Fitting a nanobody to a flavin-dependent oxidoreductase

How does a binder cover a greasy surface while satisfying the polar groups scattered across it? This site, on an LLM class flavin-dependent oxidoreductase from Mycobacteriales, mixes aromatic and aliphatic side chains with a charged aspartate and exposed backbone.

Target sequence, possibly one domain of the protein: MAKTSTGLRFPAKVGVWWNSEPWPIREAQAIAKDIEAMGFGSLFMPEGGGKDALIESAAFLAATDRLVVGTGIANIHFRIPLPAETGARTLAALYLGRFVLGLGVSHAPTWSRCSKVRTASR

Starting nanobody: QVQLQESGGGLVQAGGSLRLSCAASGNIDSSYFVGWYRQAPGKEREFVAGIYGEIIRYADSVKGRFTISRDNAKNTVYLQMNSLKPEDTAVYYCAALSFELNERYWGQGTQVTVSS

Modelled complex:
């Protein structure tokens, strides 16, 4: 398993960006399991106010074994810096090498702007 | 807006074969994740096989025995099931997921019964 400069352990190079916000959380967890079963290495989701991105990330991480889960992106206006940092650190400690916190307001890295399957750039 | 219809289920003796079809009423192309799932009585629905573009995956319990394929001209996805076992007995469902449209469609299911 290749590491990135951030210590992430992607199980595969191809990942998915998916707008999970309108889905009930238990159905979203089932889809995250399917994404992993198909051999994708990562799942990234947006945060538009429908669900808390850190809590949803925890739910996806709990439902999967190796999938890297990340925010693409978490909106910086939805929480002040301390909860964002401590939440991300807690997930990173609980799911070593499997969580990515992406932050922003409207623009996202190349992997977070596409609804298609993408090769993880990191 | 997409309707899926499974067919091809039935009763078969152990060691036999069946081919399931999942015909779609709406356009499903290579951008849809199409999967076969099964649910035996008293159990949770489980993933069997999936196809997404050129990516094909199988559950460990069916690898080497089942083959998923797609015929885009017929808007149909197939599951060829060989060397069937009694533990393959279940209702088989197909589902199509569009990440772009953010929608998931399920078929009504087709019964597969494998007698020993």
């Amino acid at each position: 398993m290749a590491k990135t400069s951030t210590g992430l352990r992607f199980p595969a190079k191809v990942g998915v960006w998916w707008n999970s916000e309108p889905w009930p959380i238990r159905e979203a967890q089932a889809i995250a399991k399917d994404i992993e079963a198909m051999g994708f290495g990562s799942l990234f989701m947006p945060e538009g106010g429908g669900k808390d991105a850190l809590i949803e990330s925890a739910a996806f991480l709990a439902a999967t074994d190796r999938l890297v889960v990340g925010t693409g992106i978490a909106n910086i206006h939805f929480r002040i810096p301390l909860p964002a940092e401590t939440g991300a650190r807690t997930l990173a400690a609980l799911y070593l090498g499997r969580f990515v916190l992406g932050l922003g307001v409207s623009h996202a890295p190349t992997w977070s702007r596409c609804s298609k399957v993408r090769t993880a750039s990191r | 807006q997409v309707q899926l219809q499974e067919s091809g289920g039935g009763l078969v003796q152990a060691g036999g074969s069946l081919r399931l079809s999942c015909a779609a009423s709406g356009n499903i192309d290579s951008s849809y994740f199409v999967g076969w799932y099964r649910q035996a009585p008293g159990k949770e629905r489980e993933f069997v096989a999936g196809i997404y573009g050129e990516i094909i995956r199988y559950a460990d319990s069916v690898k080497g025995r089942f083959t998923i394929s797609r015929d885009n001209a017929k808007n149909t996805v197939y599951l060829q099931m060989n060397s069937l076992k009694p533990e393959d007995t279940a209702v088989y469902y197909c589902a199509a997921l569009s990440f772009e449209l953010n929608e998931r469609y399920w078929g009504q299911g087709t019964q597969v019964t494998v007698s020993s």

Numbering runs sequentially along each chain, not by an antibody scheme. All structures, and all verdicts on binding, are computed rather than measured.

At the start, the nanobody's CDR3 loop meets target V16, W18, N19 and W23, along with I31, D34 and I35 on a helix. CDR1 and the framework lie against that helix, and CDR2 reaches target M38 and F40. Each variant is made from the best design so far, called the parent, and compared with it.

Problem. Does combining F33L in CDR1 with L97P and F99L in CDR3 strengthen the nanobody's hold?

Solution. No, predicted binding is far weaker, and the parent stays. Binder F33 rests on target D34 and M38, L97 on target W23 and I31, and F99 on target V16, W18 and I35. The variant has no reliable pose. Proline may distort the loop, but no mutation can be blamed individually.

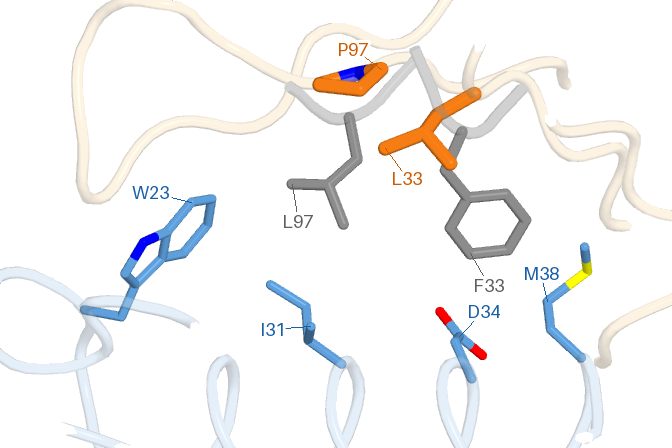
F33L and L97P on the parent's pose, with old side chains gray, new ones orange, and target W23, I31, D34 and M38 blue. Only one of the repeated predictions is pictured each time, with dashes for its possible hydrogen bonds; the text goes by what most predictions agree on, which may be fewer bonds.

Problem. What is the expected effect of L97I alone?

Solution. It is expected to diminish binding and is dropped. Leucine contacts target W23 and I31, whereas isoleucine only grazes target M38. The nanobody shifts, losing the hydrogen bond from its Y37 to target D34 and some packing by its F33 and R104. Branching nearer the backbone may fit poorly here.

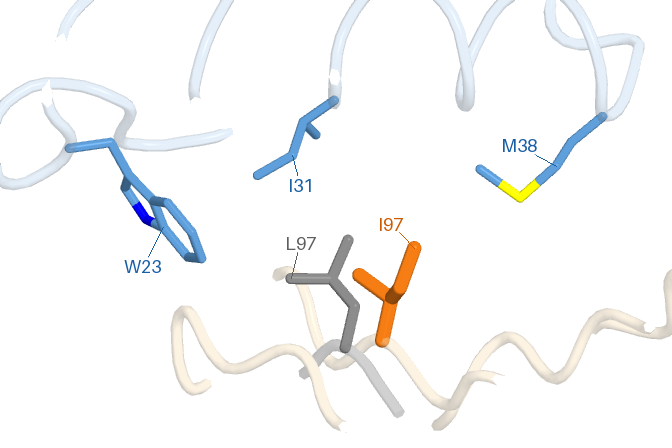
L97I beside target W23, I31 and M38.

Problem. Would the L97F variant bind better or worse than the parent?

Solution. Neither: predicted binding is about the same, so leucine stays. The ring keeps target W23 and I31 and adds W18, while binder R57 gains target G39. Binder F33 loses contact with target D34, so gains and losses may cancel.

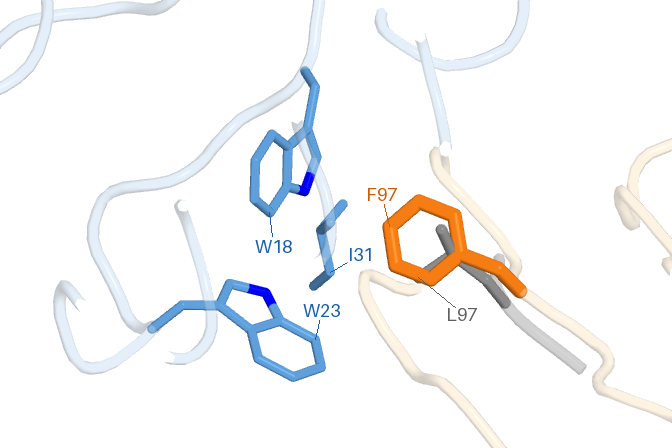
L97F among target W18, W23 and I31.

Problem. Do Y52V and R57M in CDR2, with F99Y, tighten binding?

Solution. No, modelled binding falls sharply, with no dependable pose, and none is kept. The mutations remove a ring from beside target F40, take away a side chain that hydrogen bonds to the target M38 backbone, and add a hydroxyl near nonpolar target V16 and I35. Any of these could hurt.

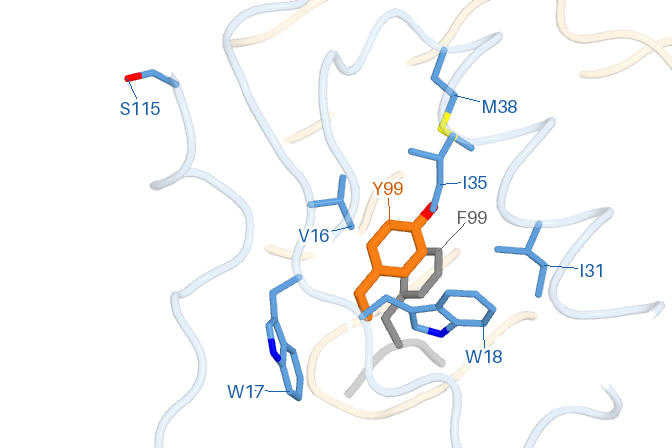
F99Y with target residues including V16, W18 and I35.

Problem. What should we expect from I55Q in CDR2 with R104I in CDR3?

Solution. Binding is expected to diminish greatly, and the pair is discarded. In the parent, I55 leans on target F40, while R104 lies against target W23 and I31 and forms a salt bridge with target D34. The variant cannot be placed confidently, and this pair alone cannot tell us which change matters.

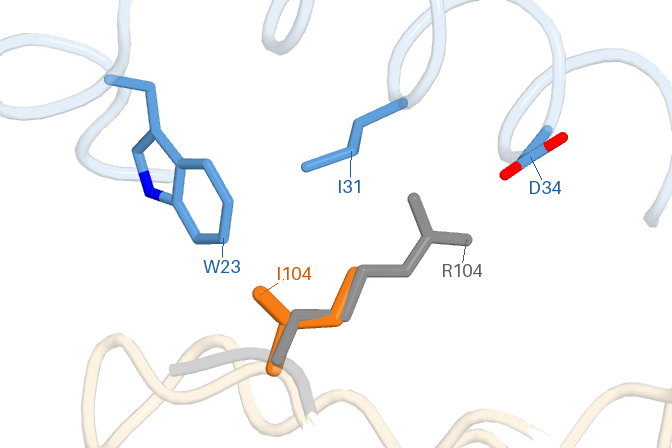
R104I on the parent's pose, near target W23, I31 and D34.

Problem. Would I55W bind better or worse than the parent?

Solution. About the same, by prediction, so the parent stands. Tryptophan contacts target G39 instead of F40. The pose moves, binder Y52 leaves target F40, and target D34 loses its packing with binder F33 and hydrogen bond with binder Y37. The contacts do not explain why this costs so little.

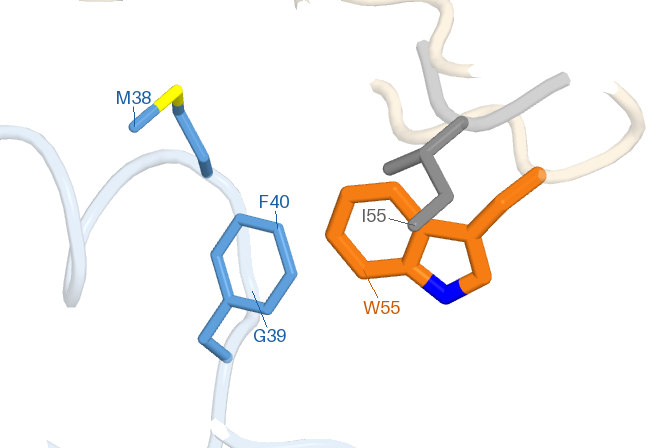
I55W beside target M38, G39 and F40.

Problem. Does R104I by itself strengthen the hold?

Solution. No, predicted binding is far weaker, no trustworthy pose emerges, and arginine stays. This mutation is enough to account for the earlier result with I55Q. Arginine offers a long stem to target W23 and I31 and a positive tip to target D34. Short, neutral isoleucine cannot pair with that charge, a likely reason for the loss.

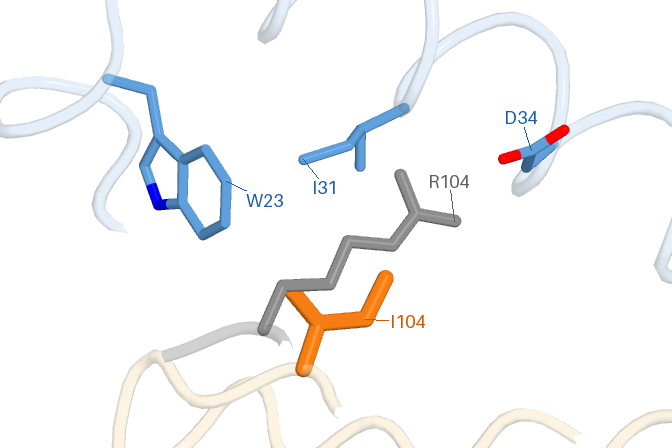
R104I with target W23, I31 and D34.

Problem. What is the expected effect of F33W, R57M and N102V, one in each CDR?

Solution. A large predicted loss, without a settled pose, so all are dropped. Binder N102 hydrogen bonds to target W18, W23 and the N19 backbone, which valine's side chain cannot do. Extra bulk at binder position 33 or losing the arginine's bond to target M38 may also contribute.

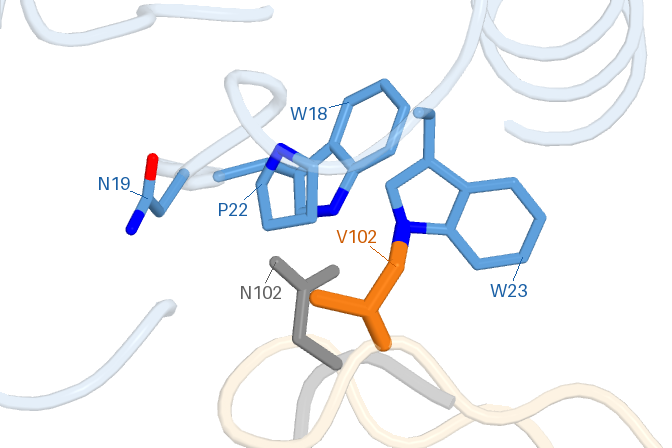
N102V among target W18, N19, P22 and W23.

Problem. Would I55R in CDR2 with E103Y in CDR3 bind better or worse?

Solution. Better, by prediction, and this becomes the parent. R55 retains isoleucine's contact with target F40, adds target M38, and hydrogen bonds to the backbone of target M38 and G39. Binder position 103 only brushes target W23 before and after, but sheds a negative charge. Either mutation could supply the gain.

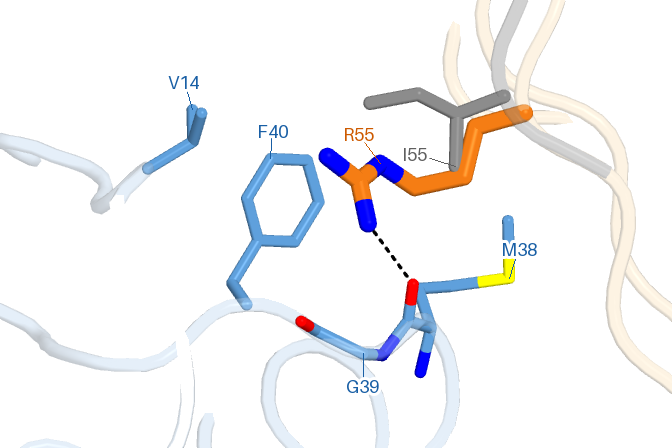
I55R near target V14, M38, G39 and F40.

Problem. Do F33M, Y52P and the CDR3 mutation E100I strengthen binding?

Solution. No, computed binding is far weaker, the pose is uncertain, and none carries forward. Binder E100 has no lasting target contact, but the other mutations remove rings that cover target D34, M38 and F40. Proline might also bend CDR2 out of shape.

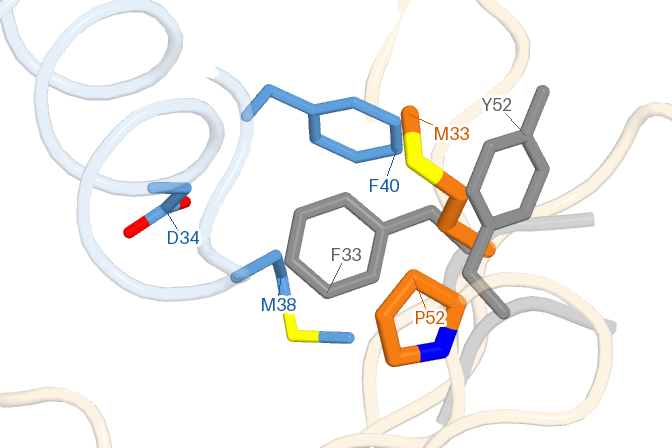
F33M and Y52P on the parent's pose, with target D34, M38 and F40.

Problem. What effect should F33L, F99Y and N102D have together?

Solution. They are expected to diminish binding severely, leaving no reliable pose, and are set aside. Besides shrinking the side chain beside target M38, they add a hydroxyl near target V16 and I35 and replace the amide beside target W18 and W23 with a charge. Burying either group could be costly.

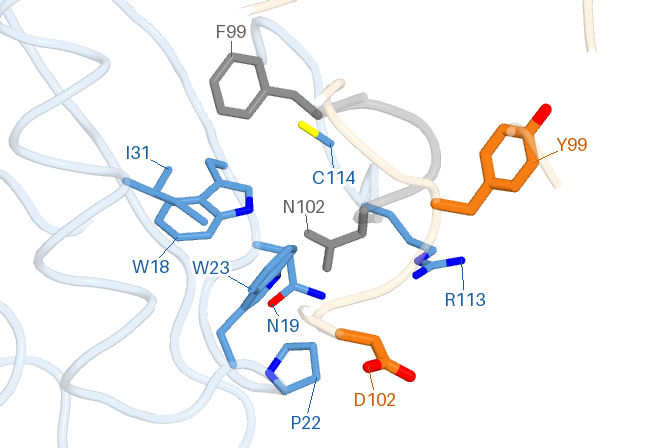
F99Y and N102D on the parent's pose, with target residues including W18, N19 and W23.

Problem. Would G50Y in CDR2 with L97Y bind better or worse?

Solution. Far worse in the prediction, with no clear placement, so the parent stays. Binder G50 just reaches target M38, and there may be no room for a ring. Binder L97 rests on target W23. Phenylalanine is tolerated there, so suspicion falls on the added hydroxyl or on G50Y.

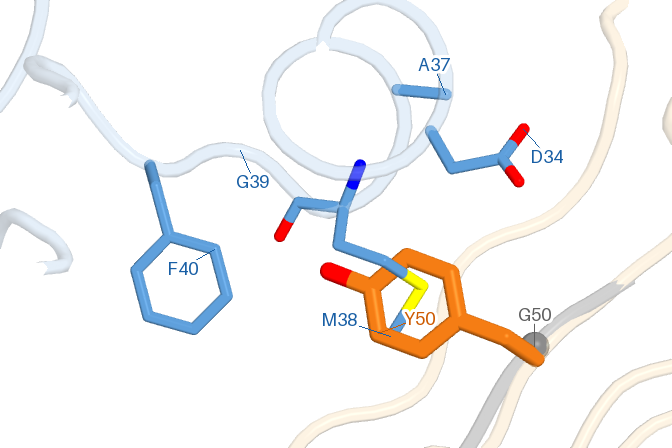
G50Y on the parent's pose, near target D34, A37, M38, G39 and F40.

Problem. Does F33L alone strengthen the hold?

Solution. Yes, predicted binding strengthens, and L33 joins the parent. Leucine keeps the contact with target M38 and gives up that with target D34, perhaps relieving crowding around the charged group. The earlier losses involving F33L therefore probably depend on its companion mutations.

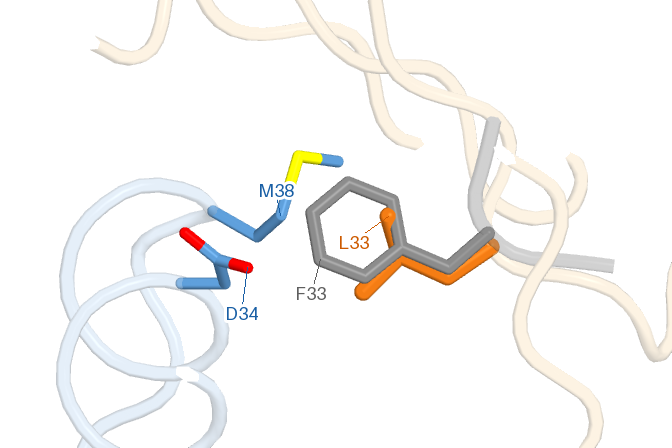
F33L beside target D34 and M38.

Problem. What is the expected effect of F99N with Y103F, both in CDR3?

Solution. Binding is expected to drop steeply, no convincing pose is found, and neither is kept. Binder Y103 hardly meets target W23, whereas F99 nestles against target V16, W18 and I35. A small polar amide in that greasy patch is the likelier cause, though it is not tested alone.

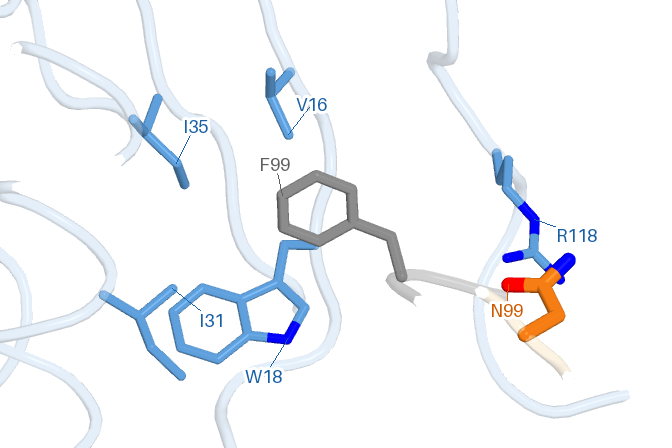
F99N on the parent's pose, with target residues including V16, W18 and I35.

Problem. Would the reversal R55I bind better or worse than the parent?

Solution. Neither: modelled binding is about level, and R55 remains. Isoleucine still covers target M38 and F40 but loses the hydrogen bond to the target M38 backbone. That bond seems to add little in this parent, which cautions against crediting arginine alone for the earlier gain.

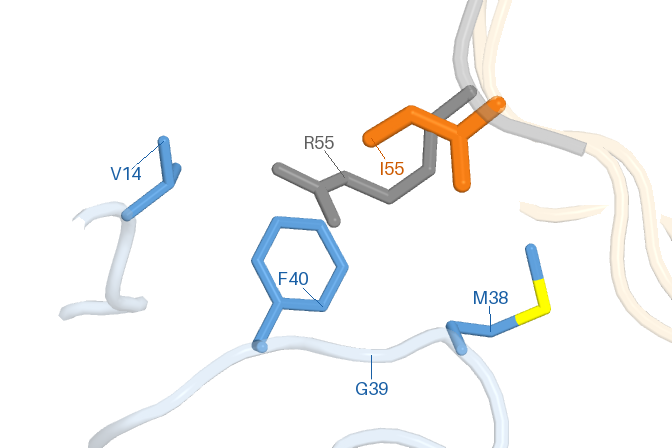
R55I near target V14, M38, G39 and F40.

Problem. Do E100G and N102S in CDR3 tighten binding?

Solution. No, predicted binding weakens, and the parent stands. Binder position 100 has no stable contact either way. S102 keeps the bond to the target N19 backbone, touches target P22 and bonds to target W23 through its own backbone. The hydrogen bond to target W18 and packing against target W23 disappear, suggesting that serine is too short.

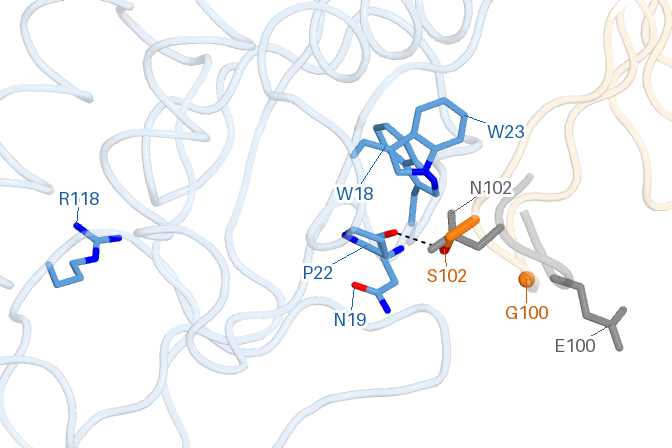
N102S and E100G with target residues including W18, N19, P22 and W23.

Problem. What should we expect from L97F, E100G and Y103K, all in CDR3?

Solution. They are expected to enhance binding, and all three enter the parent. F97 adds target W18 to leucine's contacts with target W23 and I31. G100 makes no steady contact, and K103, like tyrosine, only skims target W23. Since L97F alone is neutral in the starting design, loop flexibility or a more positive charge may contribute, but the contacts cannot assign credit.

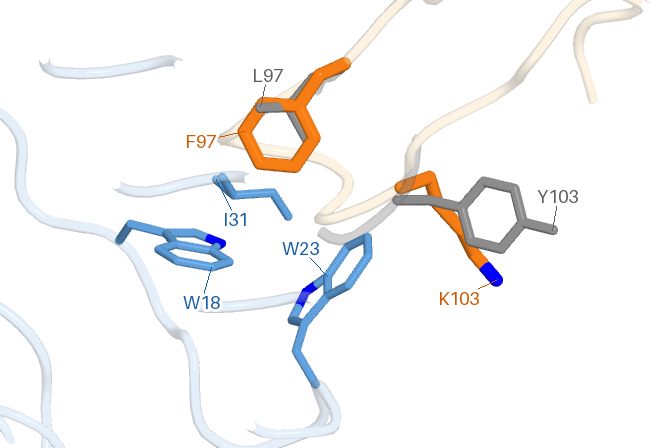
L97F and Y103K beside target W18, W23 and I31.

Problem. Would Y52H in CDR2 bind better or worse?

Solution. About the same, by prediction, and tyrosine stays. Tyrosine sits against target F40, while the smaller histidine only grazes target M38 and F40. Close packing from this position appears dispensable.

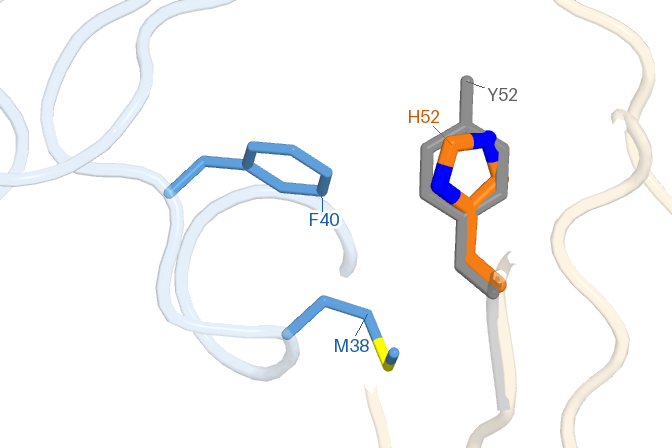
Y52H near target M38 and F40.

Problem. Do F97L, N102Q and K103P strengthen the hold?

Solution. No, predicted binding is far weaker, with no dependable pose, and all are rejected. The variant removes a ring touching target W18, lengthens the side chain bonded to target W18, N19 and W23, and puts a rigid proline next door. Leucine serves at position 97 in earlier parents, so the other mutations are likelier causes.

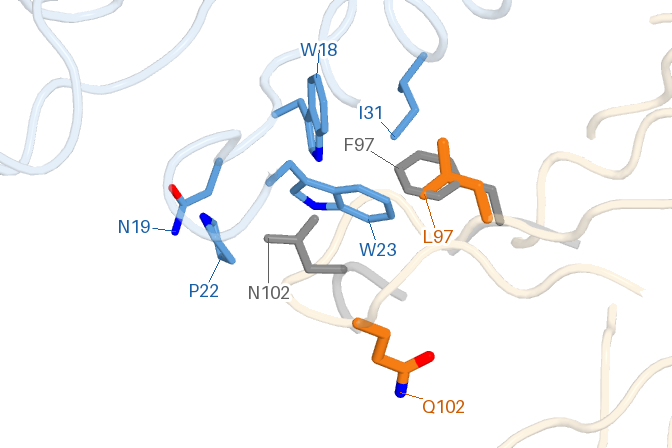
F97L and N102Q among target W18, N19, P22, W23 and I31.

The best design overall carries F33L, I55R, L97F, E100G and E103K relative to the start, and it is predicted to bind far better, with a confidently modelled interface.

Final nanobody: QVQLQESGGGLVQAGGSLRLSCAASGNIDSSYLVGWYRQAPGKEREFVAGIYGERIRYADSVKGRFTISRDNAKNTVYLQMNSLKPEDTAVYYCAAFSFGLNKRYWGQGTQVTVSS

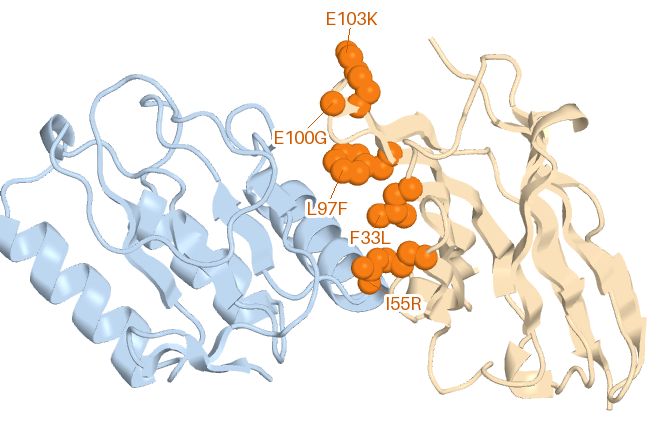
The whole final complex, with the target pale blue, the binder pale orange and side chains that differ from the start as orange spheres.

The predictions favor a binder whose CDR3 combines nonpolar packing with well-placed polar groups. The clearest case is binder R104, which lies along target W23 and I31 and pairs with target D34. They also favor phenylalanine at binder position 99, against target V16, W18 and I35, and asparagine at 102, bonded to target W18, N19 and W23. Every variant replacing either fares worse, though always with other mutations present. Binder position 97 accepts leucine or phenylalanine.

Along the helix, the predictions prefer leucine to phenylalanine at binder position 33, against target M38. Binder Y37 bonds to target D34 and binder F47 covers target A37 and M38, though neither is varied. Binder R57 also rests on that last pair. The edge near target F40 is more forgiving, accepting arginine, isoleucine or tryptophan at binder position 55 and tyrosine or histidine at 52. The predictions argue against isoleucine at binder positions 97 and 104 and, less directly, against proline in the contacting loops, added polarity at 99 and bulk at 50.